# Minibinder variants against dehydrogenase/reductase SDR family member 1

The target was dehydrogenase/reductase SDR family member 1, from Gnathostomata.

Target sequence: MAGALSGHVCVVTGASRGIGKGIALQLSEAGATVYITARGREALDRAAAEVRGRGGKCVPVVCDSSREEEVAALFERIQKEQGGRLDVLVNNAFSGVGAITGEMGLPFWESSTSLWDQVNNAGLRGHYLCAVYGARLMVPAGRGLIVIISSPGGLRYLFDVPYGVGKAACDRMAADCAVELRPFGVACVALWPGMVRTELIMEQVEKTSLPCFRD

Starting minibinder: SDSDVVAVDAVAIDGQAVVVFQDKDGRLYGLALVDVELPPDEEEKEVEATARLSDGRIVTRTVTVHRR

Co-folded model of the target and the binder:
């Protein structure tokens, strides 16, 4: 397939491994310049090297999506380097897997109150922050796609209360953002990676299966 | 314009493909993630990719996924 996204600029957060890395690889294979973010420099640089080794254009940016100043700096960099062009934003960063697995099976009143922030600071609030800054670039251009990586765990109890509530909020955020963005030619959707297995999810989830229908 | 939404052919990477949905003008409407296992002797495979588009519709398209 010849470069369907040639000239496009994409951002994938949480892209040093798993679903985010897979999305970054695919977008770059389609011809896009892909900004990838993660908190860890070493894994991020390895992911960028893999994209570049396949012939892609990739810019690794260390960024904690829960820290607004770092999010703002990411999009400022895109403004400067790409003339404000942003075609796709994939909100995938999520830092709560270790916290969820460490307290799995505890009722919510016996879980640490910090669990909410550990799950949702990057995986909910960070998605909103990135969507705000991304939309500020996309709306004037009259085109763009914001994707929020969510889960069927927002429809049914899964893992713990902060996770399910956070993913339900992600689904609602995508829907509400889509309403506001539509008049400006910008799309926003939630994506449930039900058929995708990641290295980290496979290590931590023993009983839970995502739906078998392909998405 | 919704009738023009197509899925872009993709590449299998680590047993997965990411499918972009767009119209003829390149406007992006959605993404789908698909698991894809290519037989050792095949360079491509047709799969169905389903995505919820930004207008709320759920669409399924046949897309060709190529070996990297």

All structures and all effects on binding were computed, not measured.

## Ile8, His18 and Arg31

Judged against the starting binder, the first reference, isoleucine, histidine and arginine in place of Val8, Val18 and Leu31 diminished predicted binding. The variant could not be placed reliably. Binder Leu31 had packed against target Leu145 and Val147, so burying a charge there may have been costly.

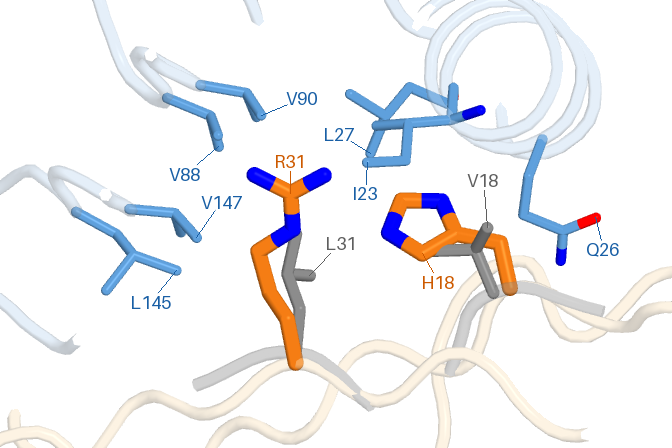
Arg31 and His18 overlaid on the reference pose near target Ile23 and Val147, with old side chains gray, new ones orange and target residues blue. These views use one predicted model apiece and draw its polar contacts as dashes; a bond that most other predictions lack is treated as absent in the text.

## Leu16 and Phe33

Here leucine and phenylalanine in place of Gln16 and Leu33 were examined. Predicted binding was diminished, and the pose became uncertain. Binder Gln16 had rested on target Val196, and binder Leu33 among target Ile23, Leu191 and Pro193, where a rigid ring perhaps fitted poorly.

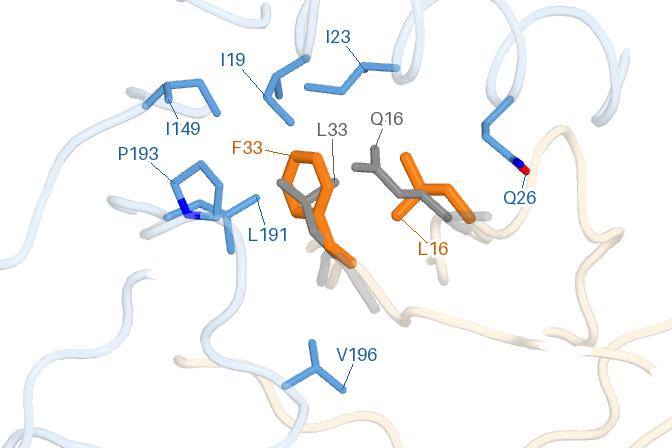
Phe33 and Leu16 with target Ile23, Leu191 and Val196.

## Thr32 and Phe35

With threonine and phenylalanine in place of Ala32 and Asp35, the variant was predicted to bind far better and became the reference. On the binder's third strand, Asp35 had grazed target Met195 and Val196, whereas phenylalanine packed against target Gly194. Glycine leaves its backbone accessible to a flat ring, a plausible benefit, although neither replacement was tested alone.

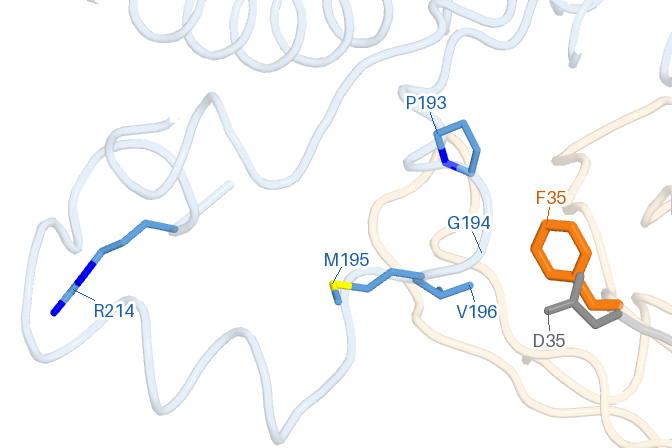
Phe35 with target Gly194, Met195 and Val196.

## Ser31 and Phe54

Next to the reference, the variant with serine and phenylalanine in place of Leu31 and Ser54 was predicted to bind far worse. No dependable pose emerged. Binder Ser54, in a loop, had hydrogen-bonded to the backbone of target Cys188. Phenylalanine may have crowded that site, while serine offered little to the hydrophobic surface beside binder position 31.

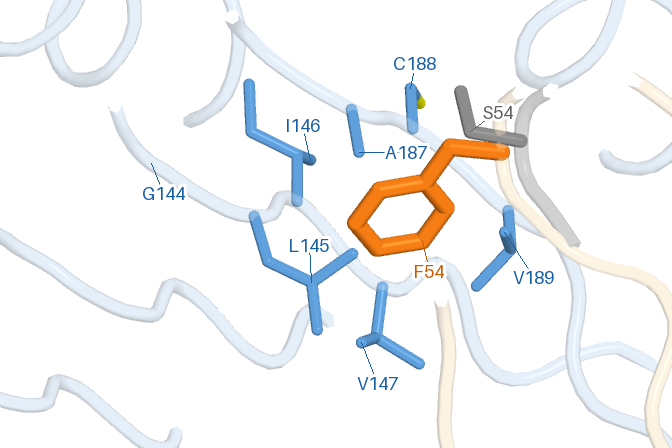
Phe54 overlaid on the reference pose near target Ala187 and Cys188.

## Gln28, Lys33 and Lys52

In the variant with glutamine, lysine and lysine in place of Leu28, Leu33 and Arg52, the predicted interaction was greatly weakened. Its placement was unresolved. Binder Leu28 had packed against target Leu5 and Leu145, and binder Leu33 lay near target Leu191. Polar side chains probably suited these oily surroundings poorly.

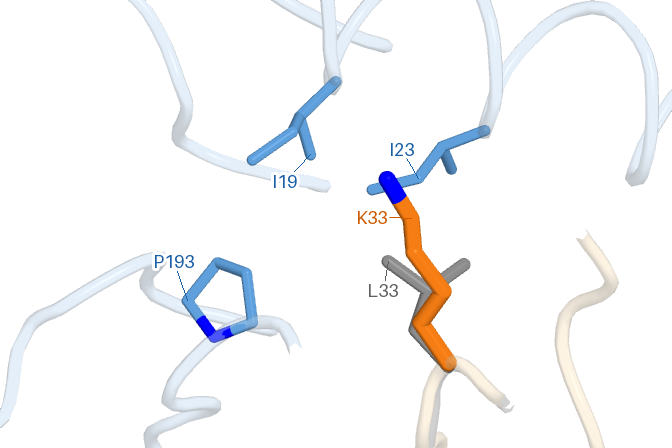
Lys33 overlaid on the reference pose near target Ile19, Ile23 and Pro193.

## Gly16, Val29 and Ala32

Judged against the reference, glycine, valine and alanine in place of Gln16, Tyr29 and Thr32 left predicted binding about the same and were not kept. Binder position 16 hydrogen-bonded to target Gln26 through backbone, which glycine preserved. The other two positions touched the target only lightly, before and after.

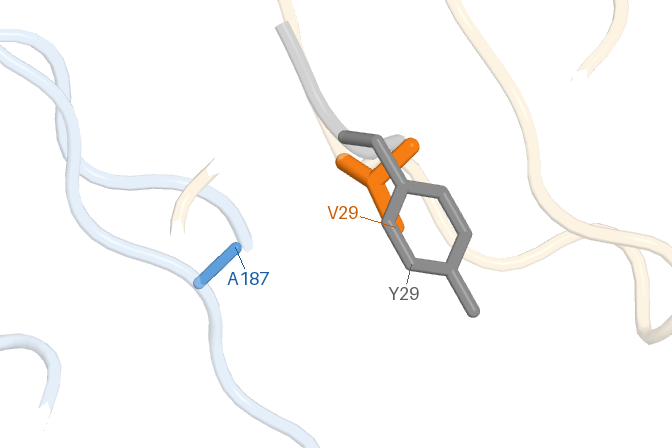
Val29 with target Ala187.

## Arg22, Val29 and Ala32

Here arginine, valine and alanine in place of Gln22, Tyr29 and Thr32 were examined. Predicted binding was enhanced, and this variant became the reference. On the binder's second strand, Gln22 had lacked a stable partner, whereas the longer arginine hydrogen-bonded to the backbone of target Ala4. Since the preceding variant shared the other two replacements, arginine was the likeliest contributor.

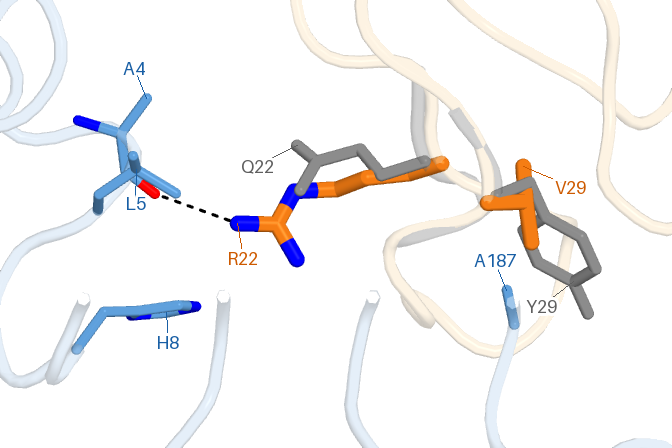
Val29 and Arg22 with target Ala187 and Ala4.

## Leu9 and Tyr35

With leucine and tyrosine in place of Asp9 and Phe35, the variant was expected to bind worse. The ring moved from target Gly194 to Val196, while binder position 9 stayed peripheral. Binder Val11 lost its hydrogen bond to target Gln26, and binder Val18 its packing against target Ile23, suggesting a wider disturbance.

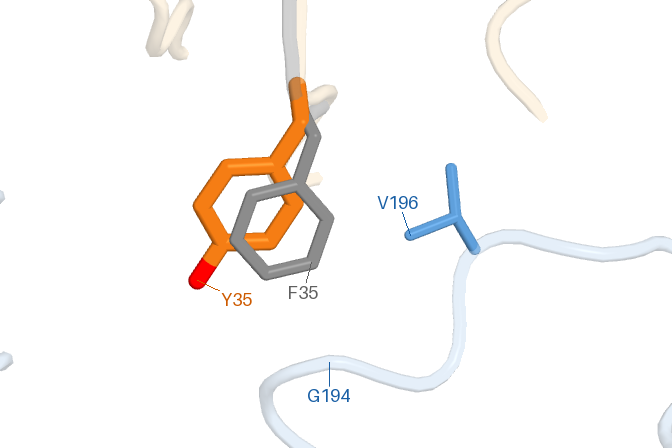
Tyr35 with target Gly194 and Val196.

## Asn12 and Gln54

Next to the reference, the variant with asparagine and glutamine in place of Ala12 and Ser54 was predicted to bind worse. Binder position 12 remained marginal. Glutamine reached target Ala178 but gave up the backbone hydrogen bond to target Arg182, perhaps because of its length. Binder Val18 also lost its bond to target Gln26.

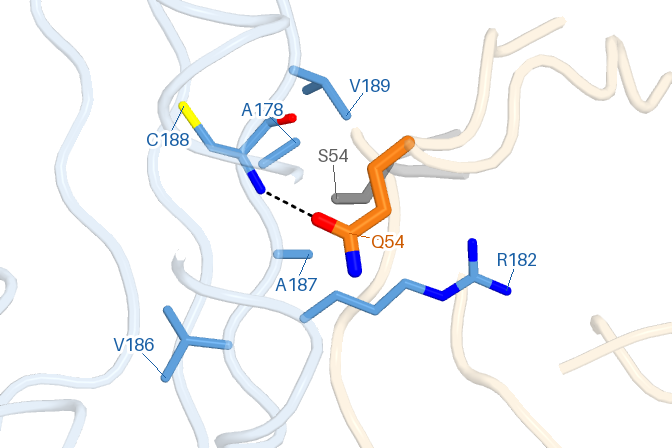
Gln54 with target Ala178, Arg182 and Cys188.

## Tyr9 and Leu54

In the variant with tyrosine and leucine in place of Asp9 and Ser54, the modelled interaction was greatly weakened. No trustworthy pose remained. Binder Asp9 had only brushed target Met1, whereas serine had nestled against target Ala187 and Cys188, making leucine's bulk the more plausible problem.

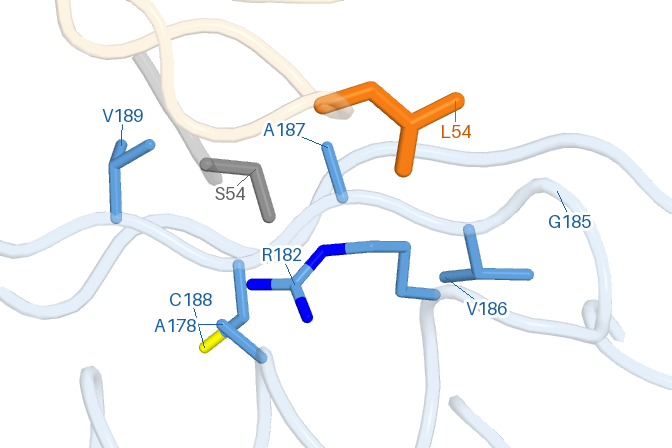
Leu54 with target Arg182, Ala187 and Cys188.

## Met30, Gln35 and Asn52

Judged against the reference, methionine, glutamine and asparagine in place of Gly30, Phe35 and Arg52 diminished predicted binding. Methionine added packing against target Val189 and Leu191, but glutamine lost the ring's contact with target Gly194. Binder Ser54 also lost its packing against target Ala187. These losses may have outweighed the gain.

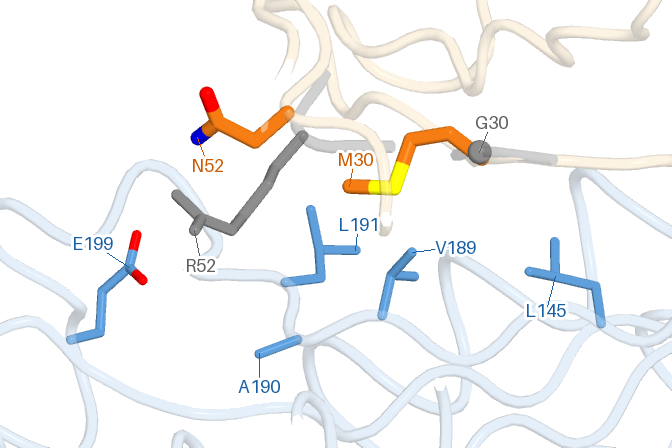
Asn52 and Met30 with target Val189 and Leu191.

## Ser9 and Pro35

Here serine and proline in place of Asp9 and Phe35 were examined. Predicted binding was essentially unaffected, and the reference stood. Serine, like aspartate, only skimmed target Met1. Proline made no lasting contact, so ring packing against target Gly194 appeared dispensable.

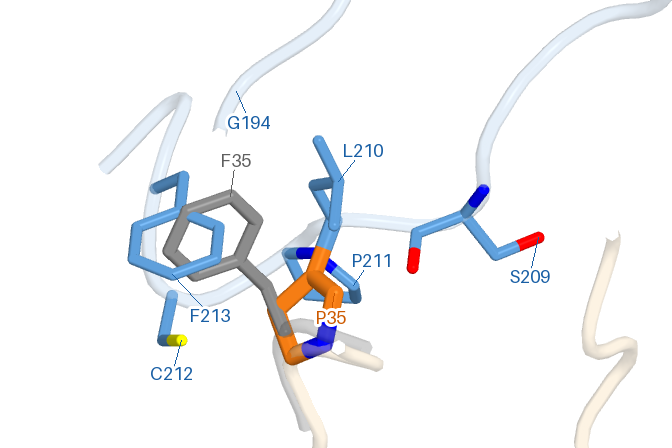
Pro35 with target Gly194 and Pro211.

## Tyr31, Lys52 and Tyr54

With tyrosine, lysine and tyrosine in place of Leu31, Arg52 and Ser54, the variant was expected to bind far worse. Its position on the target was unclear. Lysine conserved the charge, but the tyrosines plausibly overfilled the leucine's site at target Val147 and Leu191 and the serine's at target Ala187.

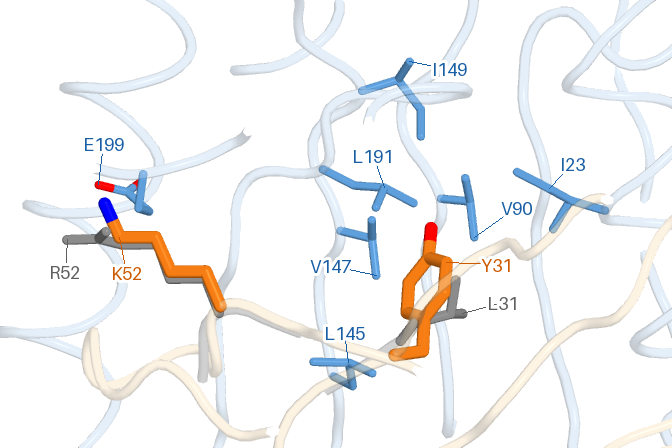
Tyr31 and Lys52 overlaid on the reference pose near target Val147, Leu191 and Glu199.

## Glu53 and Leu58

Next to the reference, the variant with glutamate and leucine in place of Leu53 and Ile58 was predicted to bind far worse. The binder shifted, losing Ile58's packing against target Met202, Leu53's light touch on target Val189, and contacts at binder Val18, Phe35 and Ser54. The new charge or altered branching may have unsettled its fourth and fifth strands.

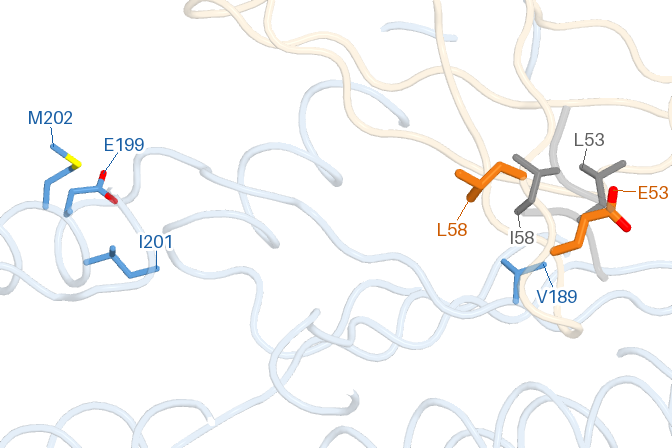
Leu58 and Glu53 with target Met202 and Val189.

## Leu17 and Phe31

In the variant with leucine and phenylalanine in place of Ala17 and Leu31, the computed interaction was weakened. Phenylalanine retained target Val147 and Leu191 and added target Leu27, Val90 and Leu145. However, binder Leu28 lost target Leu5, and binder Arg52 approached the like-charged target Arg197, albeit with a hydrogen bond to its backbone. Broader local packing may have compromised the fit elsewhere.

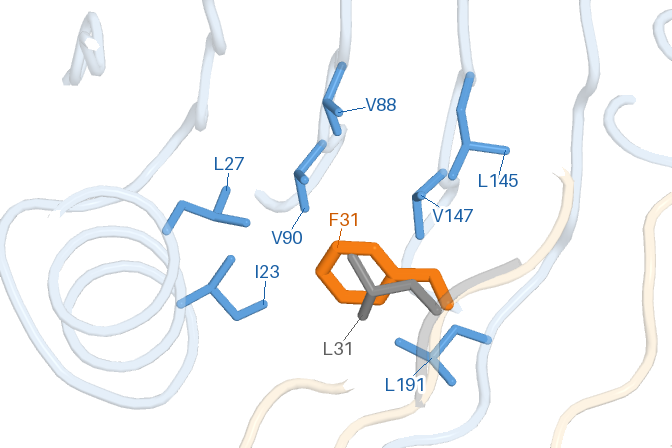
Phe31 with target Leu27, Val90, Val147 and Leu191.

## Ile10 and Tyr20

Judged against the reference, isoleucine and tyrosine in place of Ala10 and Val20 greatly diminished predicted binding. Valine had made no consistent contact, whereas tyrosine packed against target Leu5, Leu27 and Ala30 and hydrogen-bonded to the backbone of target Gln26. It may have displaced existing partners: binder Val18 lost its bond to target Gln26, and binder Leu28 lost target Leu5.

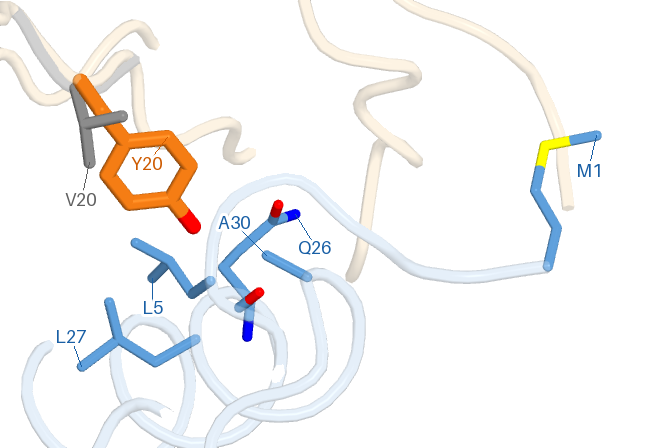
Tyr20 with target Leu5, Gln26, Leu27 and Ala30.

## Asp1, Pro35 and Arg45

Here aspartate, proline and arginine in place of Ser1, Phe35 and Lys45 were examined. Predicted binding was about the same, so the reference remained. Binder positions 1 and 45 stayed off the interface. Proline packed against target Val196 instead of Gly194, again suggesting that aromaticity was unnecessary.

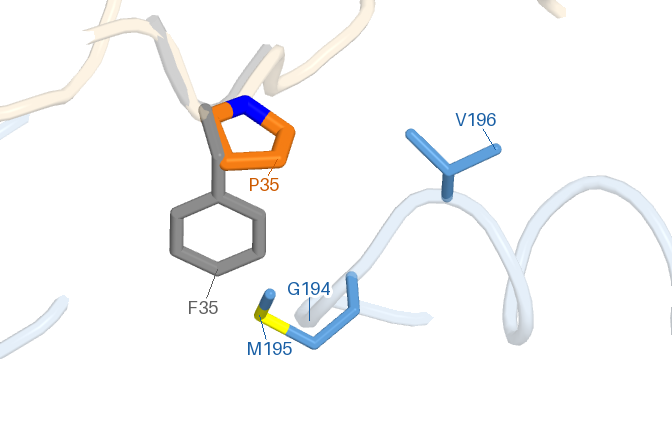
Pro35 with target Gly194, Met195 and Val196.

## The final design and what the predictions favored

The best design was the Arg22, Val29 and Ala32 variant, predicted to bind far better than the start, with a confidently modelled interface. Overall, it carried arginine, valine and phenylalanine in place of Gln22, Tyr29 and Asp35.

Final sequence: SDSDVVAVDAVAIDGQAVVVFRDKDGRLVGLALVFVELPPDEEEKEVEATARLSDGRIVTRTVTVHRR

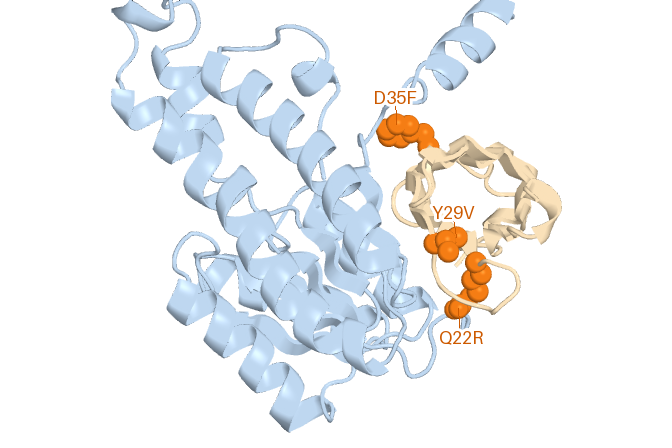
The final complex, with the target pale blue, the binder pale orange and side chains differing from the start as orange spheres.

Because replacements came in groups, preferences at single positions remained inferences. The predictions favored leucines at binder positions 28, 31 and 33, facing the target's hydrophobic surface around Leu145, Val147 and Leu191. They also favored keeping binder Leu53 and Ile58, the latter against target Met202. Binder Val11, Gln16 and Val18 supplied backbone hydrogen bonds to target Gln26.

Binder position 22 appeared to suit a long hydrogen-bond donor, position 54 a small serine, and position 35 nonpolar phenylalanine or proline. The predictions argued against polar or aromatic replacements for the central leucines, larger residues at binder position 54, and added bulk that gained contacts at the expense of existing ones.